# Editing a nanobody against an Alistipes dehydratase domain protein

The target was a polyketide synthase dehydratase domain-containing protein from Alistipes.

Target sequence: MLRNELYTLEQLGGGPAEGAARCFRVRLNAAHPLFAGHFPGQPVLPGVCTLDMVREALSEAVGRPCRFTAVRDCKFTAPVDPRLTQQLEISLRADAGRIDATVTDRERTVLKLKASYTDLHV

Starting nanobody, numbered sequentially rather than by an antibody scheme: QLQLVESGGGLVQAGGSMRLSCAASGTGFIIAMGWHRQAPGKQRELVAYILLEITIYDDSVKGRFTISRDNTKNTVYLQMNSLKVEDTAVYYCAALELGFGLGWYWGQGTQVTVSS

Structure prediction before any mutation:
Amino acid sequence: MLRNELYTLEQLGGGPAEGAARCFRVRLNAAHPLFAGHFPGQPVLPGVCTLDMVREALSEAVGRPCRFTAVRDCKFTAPVDPRLTQQLEISLRADAGRIDATVTDRERTVLKLKASYTDLHV
Amino acid sequence: QLQLVESGGGLVQAGGSMRLSCAASGTGFIIAMGWHRQAPGKQRELVAYILLEITIYDDSVKGRFTISRDNTKNTVYLQMNSLKVEDTAVYYCAALELGFGLGWYWGQGTQVTVSS
């Protein structure tokens, strides 16, 4: 499980208002072995982790576990190096099974995502 | 649970070519597929990956190996040209599935042996 091992997630702002952006803060565990420098594909793997961070944030926003069903647009616009980046911010808007999300390191965008999702119905 | 079925491999002379295939079965959204390899006495190393629309190659295979993906079949292919004895290894297919969490899956591996 990546959440609570590689990173922690906290909702900052944004209400349940329709169309409003929901904001989250991510803290990276730079000491985790997955980030420790000998893992192949290192520039790609931290970026891939931002997709899981967005999925977890979406699940928090929806109030139920969510998964992506399709990716319409996904751009990794800057690398994430856990030795240099300790926090990320997620801004997302989700409605009717569609999500738009941006992950940033201060002013630098690291991910832009447009995707479809479903939740776990209970 | 995602399962990976590798095919291809075997013995080839140096300078030859070989193609590996890996088919994924499962219900999740596969965001990355590719190969690692492990030579005797060495650690497993990345060979090539497709992550969504990005391709990544280890420097030692760049220009000689080509990775491609058929998204309709969740199948990835590794075309290996100009093979060298140093390419001898067990090649493991790998996939990254994003479901209700991030899952990292490996194939059983296939032996590629390059003889001089």

Every structure here was predicted, and every binding outcome was inferred from those predictions rather than measured.

1. In the design carrying p.Leu96Phe and p.Gly99Leu, both in the binder's CDR3, the predicted bond with the target was weaker than in the starting design. Leu96 had rested against target Val48, while Gly99 had grazed target Arg55, Cys66 and Arg67. Both edits added bulk, but no reliable binding pose emerged, and their effects could not be separated. The starting design remained the incumbent.

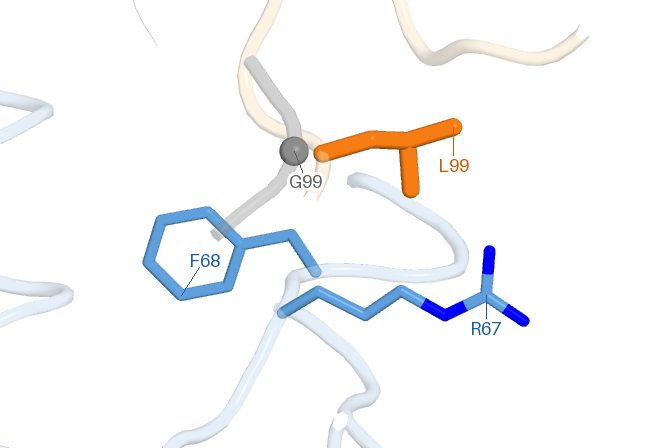
The p.Gly99Leu edit, with the old residue in gray, the new side chain in orange and target Arg67 and Phe68 in blue. In every panel, a dashed line is a polar contact in that particular model; the discussion ignores those that don't recur across predictions.

2. Under p.Phe100Tyr in CDR3, the modelled interface became neither stronger nor weaker. Like phenylalanine, tyrosine lay against target Pro65, Cys66, Arg67 and Leu120, and its backbone hydrogen-bonded to target Arg55. The added hydroxyl apparently offered little, and the edit was not kept.

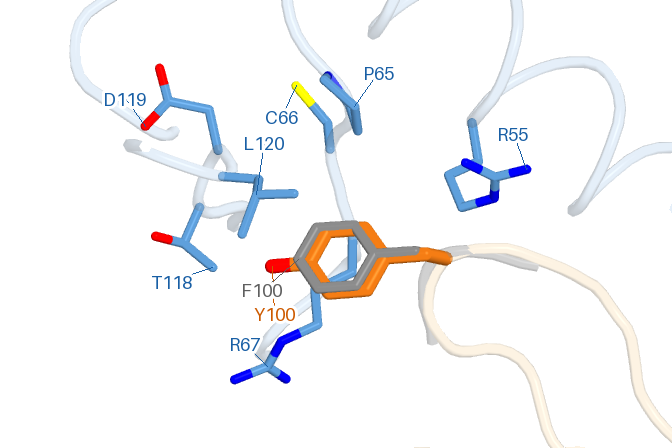
The p.Phe100Tyr edit beside target Arg55, Pro65, Cys66, Arg67 and Leu120.

3. With p.Leu52Phe in CDR2, the predicted association with the target improved. Leucine had contacted only target Cys74, whereas phenylalanine also reached target Leu51, Val71 and Phe76. The larger ring probably covered this hydrophobic patch more fully, although the binder's own Leu51 lost contact with target Val44. This design became the incumbent.

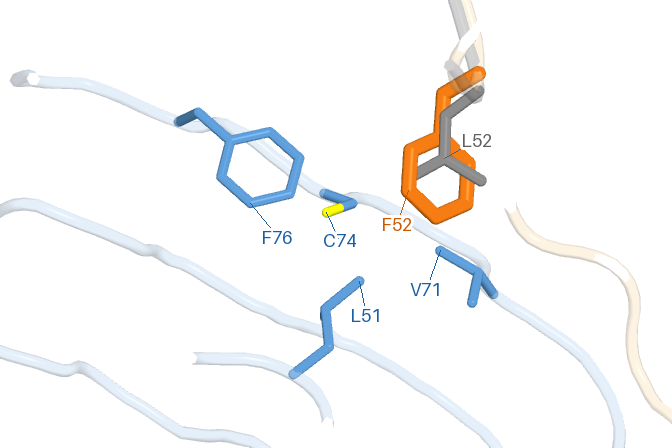
The p.Leu52Phe edit with target Leu51, Val71, Cys74 and Phe76.

4. In the p.Phe29His design, the computed bond was far weaker than in the incumbent. Phe29, in CDR1, had lain along target Phe68, Thr69, Ala70 and Val71, and the histidine design could not be placed with confidence. A polar ring may have suited this largely nonpolar stretch poorly. The edit was dropped.

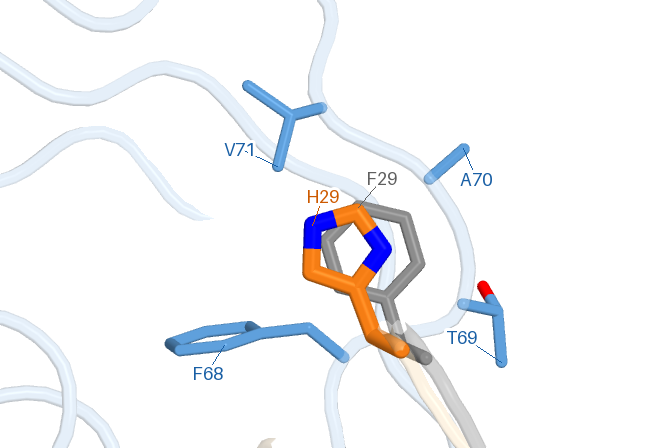
The p.Phe29His edit, laid onto the earlier design's pose, near target Phe68, Thr69, Ala70 and Val71.

5. Under p.Leu96Phe alone, the interface was predicted to become much weaker. Leucine had met Val48 on a target helix, but phenylalanine left no dependable pose. The rigid ring was plausibly too large for the space, and the incumbent stood.

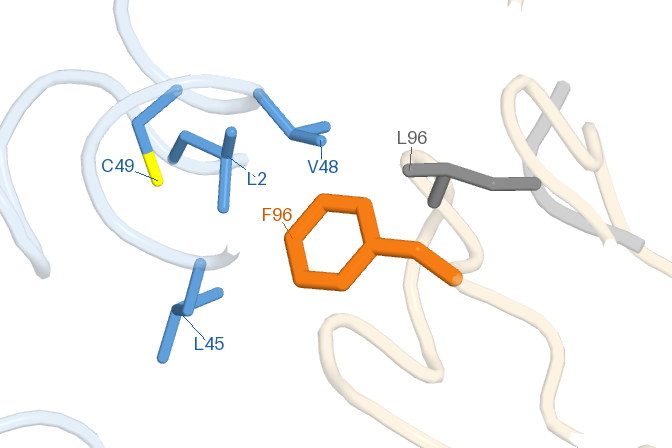
The p.Leu96Phe edit with target Leu2, Leu45, Val48 and Cys49.

6. With p.Ile56Leu in CDR2, the modelled association seemed to hold. Isoleucine had touched target Val44, while leucine found no steady partner, and binder Leu98 lost contact with target Asp52. Those contacts appeared dispensable in this setting. With nothing gained, Ile56 stayed.

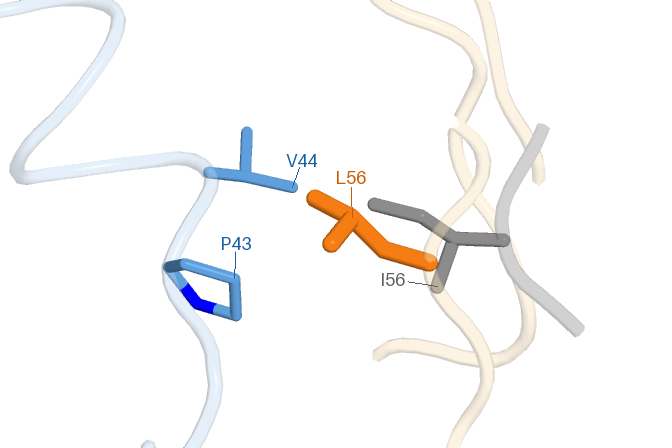
The p.Ile56Leu edit beside target Pro43 and Val44.

7. In the p.Leu98Val design, predicted binding was far weaker than in the incumbent. Leu98, in CDR3, had nestled among target Leu51, Asp52, Arg55 and Phe68; with valine, the pose was uncertain. Valine is shorter and branches closer to the backbone, so it probably could not fill this site between helix and strand. Leu98 was retained.

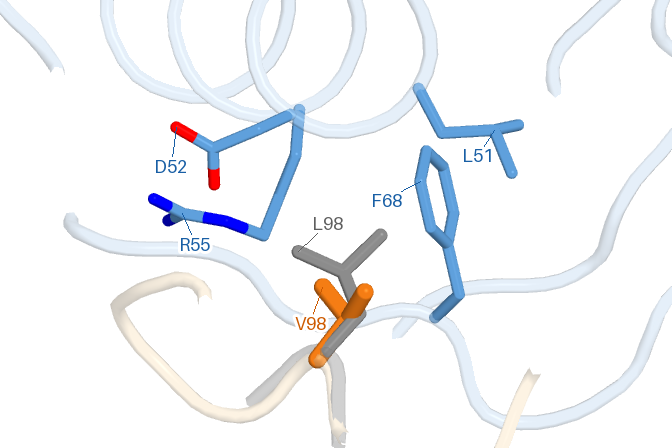
The p.Leu98Val edit with target Leu51, Asp52, Arg55 and Phe68.

8. Under p.Ile56Arg and p.Leu102Gln, the computed interface became much weaker. Ile56 had contacted target Val44, and Leu102 in CDR3 had contacted target Leu2 and Val48. No trustworthy pose remained. Setting charged or polar groups against these nonpolar partners may have been costly, though neither edit could be blamed alone. Both were discarded.

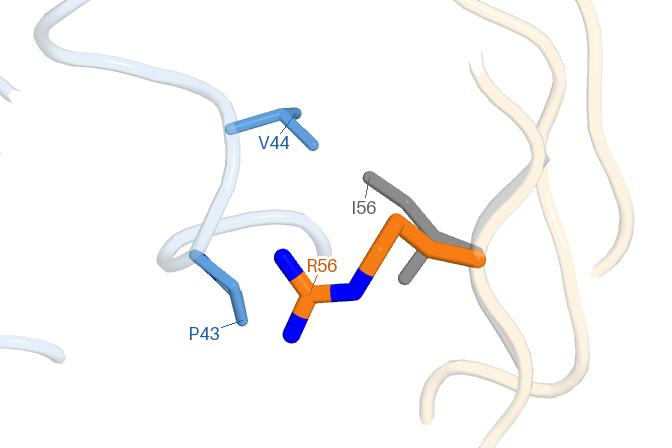
The p.Ile56Arg edit, laid onto the earlier design's pose, beside target Pro43 and Val44.

9. With p.Leu102Phe, the predicted association deteriorated sharply. Leucine had fitted against target Leu2 and Val48, whereas the phenylalanine design had no well-defined placement. Both side chains are hydrophobic, which suggested that size and shape mattered here. Leu102 stayed.

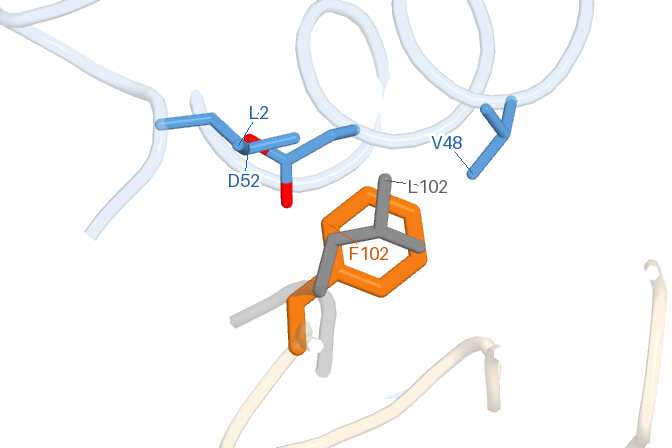
The p.Leu102Phe edit with target Leu2, Val48 and Asp52.

10. In the design combining p.Phe29Leu and p.Ile54Leu, the modelled bond was far stronger than in the incumbent. Leu29 kept the contacts with target Phe68 and Val71 but gave up Thr69 and Ala70. In CDR2, Ile54 had only brushed target Phe76, and Leu54 made no consistent contact. The contacts did not explain the gain, and neither edit could take sole credit. Both were carried forward.

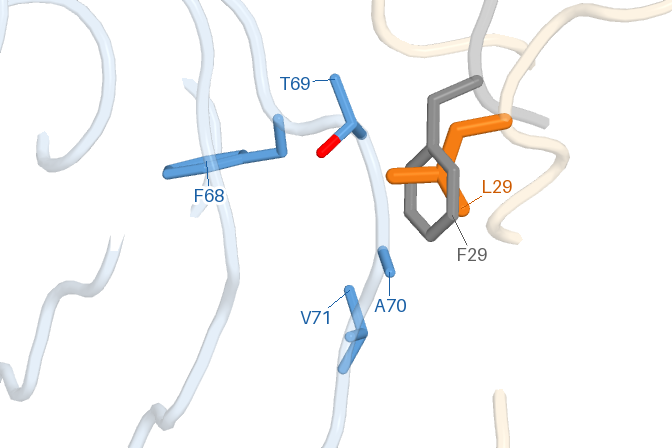
The p.Phe29Leu edit beside target Phe68, Thr69, Ala70 and Val71.

11. Under p.Leu96Phe, applied to this new incumbent, the interface was expected to become far weaker. Leu96 had still rested on target Val48, and the ring again left the pose unresolved. The edits elsewhere had apparently made no room for it, and it was rejected.

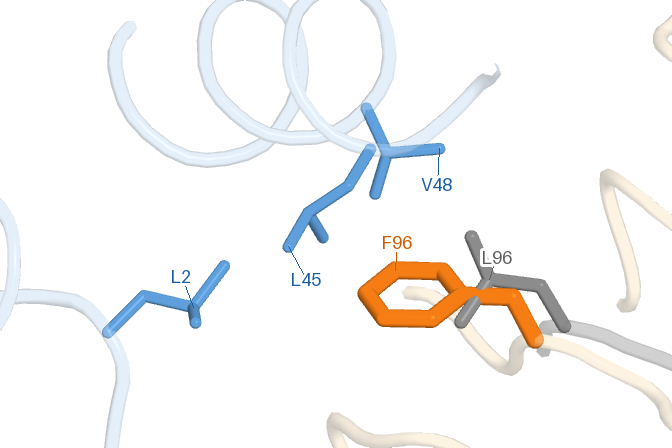
The p.Leu96Phe edit with target Leu2, Leu45 and Val48.

12. With p.Leu54Asp, the computed association deteriorated. Neither residue had a steady target contact, but binder Leu29 lost its contact with target Phe68. The charge may have acted indirectly, perhaps by shifting the loops. Leu54 was kept.

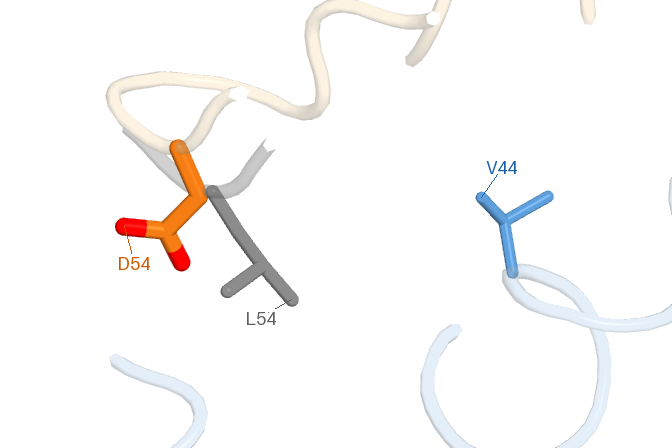
The p.Leu54Asp edit with target Val44.

13. In the p.Leu96Val design, the predicted bond was stronger than in the incumbent. Valine preserved the contact with target Val48. Binder Tyr49 and Trp104 now reached target Val44, and binder Leu54 met target Phe76 as binder Phe52 left it. A smaller side chain may have let its neighbours settle closer, consistent with the poor showing of phenylalanine here. This design became the incumbent.

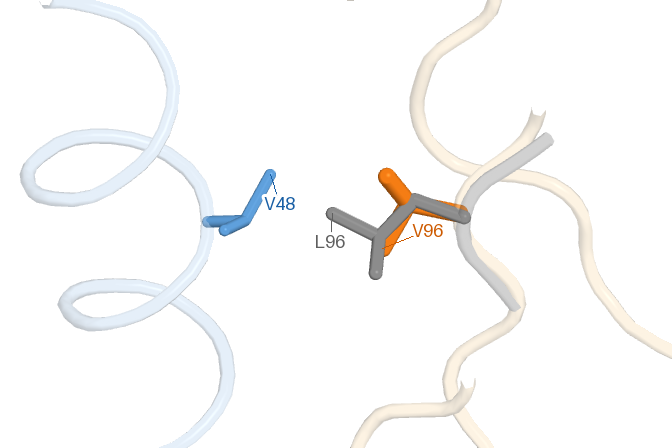
The p.Leu96Val edit beside target Val48.

14. Under p.Ile56Tyr and p.Phe100Tyr, the modelled interface became much weaker. Tyr56 lost isoleucine's contacts with target Pro43 and Val44. Tyr100 kept its backbone hydrogen bond to target Arg55 and its contact with Pro65, but lost target Cys66, Arg67 and Leu120. Binder Leu46 moved from target Gln42 to Phe39, and binder Leu98 left target Asp52. Since p.Phe100Tyr alone had been neutral in an earlier background, Tyr56 or the combination was the likelier cause. Neither edit was kept.

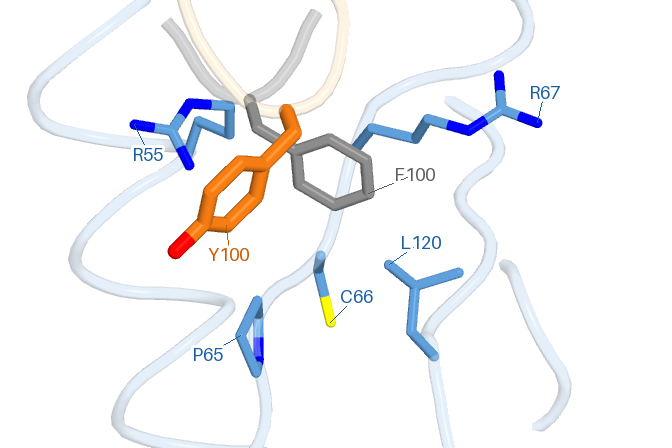
The p.Phe100Tyr edit with target Arg55, Pro65, Cys66, Arg67 and Leu120.

15. With p.Leu102Lys, the predicted association deteriorated greatly. Leu102 had lain against target Leu2, Val48, Cys49 and Asp52, and lysine yielded no credible pose. Although lysine could in principle pair with that aspartate, burying a charge among the nonpolar neighbours probably cost more. The incumbent stood.

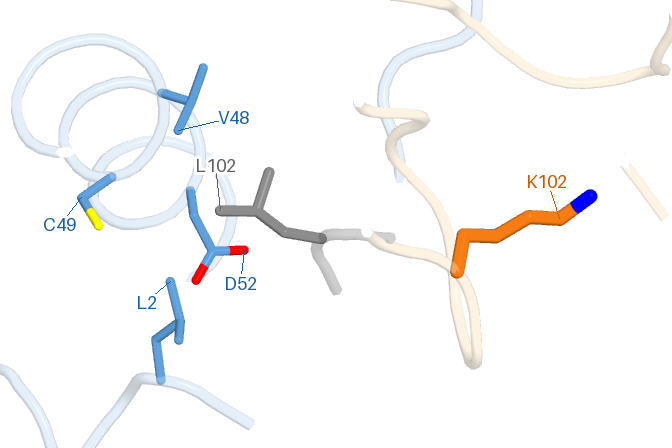
The p.Leu102Lys edit, laid onto the earlier design's pose, with target Leu2, Val48, Cys49 and Asp52.

16. In the design with p.Leu51Phe and p.Glu53Trp, both in CDR2, computed binding was far weaker than in the incumbent. Phe51 kept target Gly47, Val48 and Phe76 and traded target Val44 for target Leu51. Glu53 had skimmed target Lys75, whereas Trp53 leaned on target Cys74, and binder Phe52 regained target Leu51 and Phe76. However, binder Gly99 lost its backbone hydrogen bond to target Arg55, and binder Leu46 and Leu102 parted from target Gln42 and Asp52, respectively. The combined bulk may have added local packing at the expense of the overall fit. Both edits were dropped.

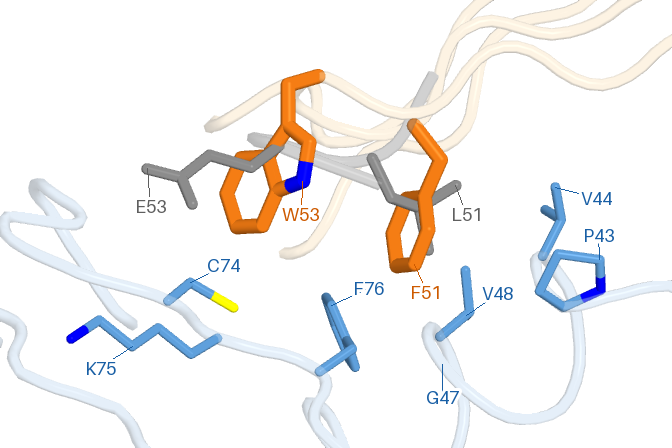
The p.Leu51Phe and p.Glu53Trp edits with target Val44, Gly47, Val48, Cys74, Lys75 and Phe76.

The best design overall was design 13, carrying p.Phe29Leu, p.Leu52Phe, p.Ile54Leu and p.Leu96Val. Its interface was modelled with confidence, and it was predicted to bind far better than the starting design.

Final sequence: QLQLVESGGGLVQAGGSMRLSCAASGTGLIIAMGWHRQAPGKQRELVAYILFELTIYDDSVKGRFTISRDNTKNTVYLQMNSLKVEDTAVYYCAAVELGFGLGWYWGQGTQVTVSS

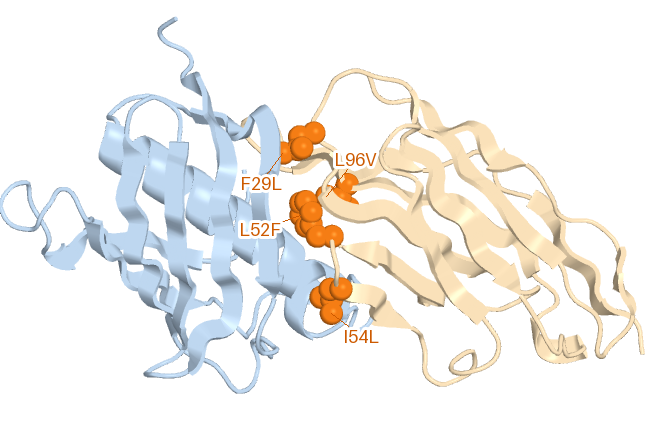
The whole final complex, with the target in pale blue, the binder in pale orange and the side chains that differ from the start as orange spheres.

The predictions favored a mostly hydrophobic binding face with carefully sized side chains. In the binder's CDR3, that meant a small valine at 96 against target Val48, a leucine at 98 reaching target Leu51 and Phe68, and a leucine at 102 against target Leu2 and Val48. Binder Phe100 covered target Pro65 to Arg67 and Leu120, with tyrosine tolerated as a single edit, while the backbone at 99 and 100 hydrogen-bonded to target Arg55.

Elsewhere, the favored binder set Phe52 against target Val71 and Cys74, Leu29 against target Phe68, and Leu51 and Leu54 against target Phe76. Binder Ile31, Tyr49, Ile56 and Trp104 completed the cover around target Val44 and Val48, though of these only Ile56 was varied.

The predictions disfavored histidine at binder position 29, aspartate at 54, phenylalanine at 96, valine at 98, and phenylalanine or lysine at 102. Leucine at 99, glutamine at 102, arginine or tyrosine at 56, and large rings at 51 and 53 also fared poorly, but were seen only in paired edits.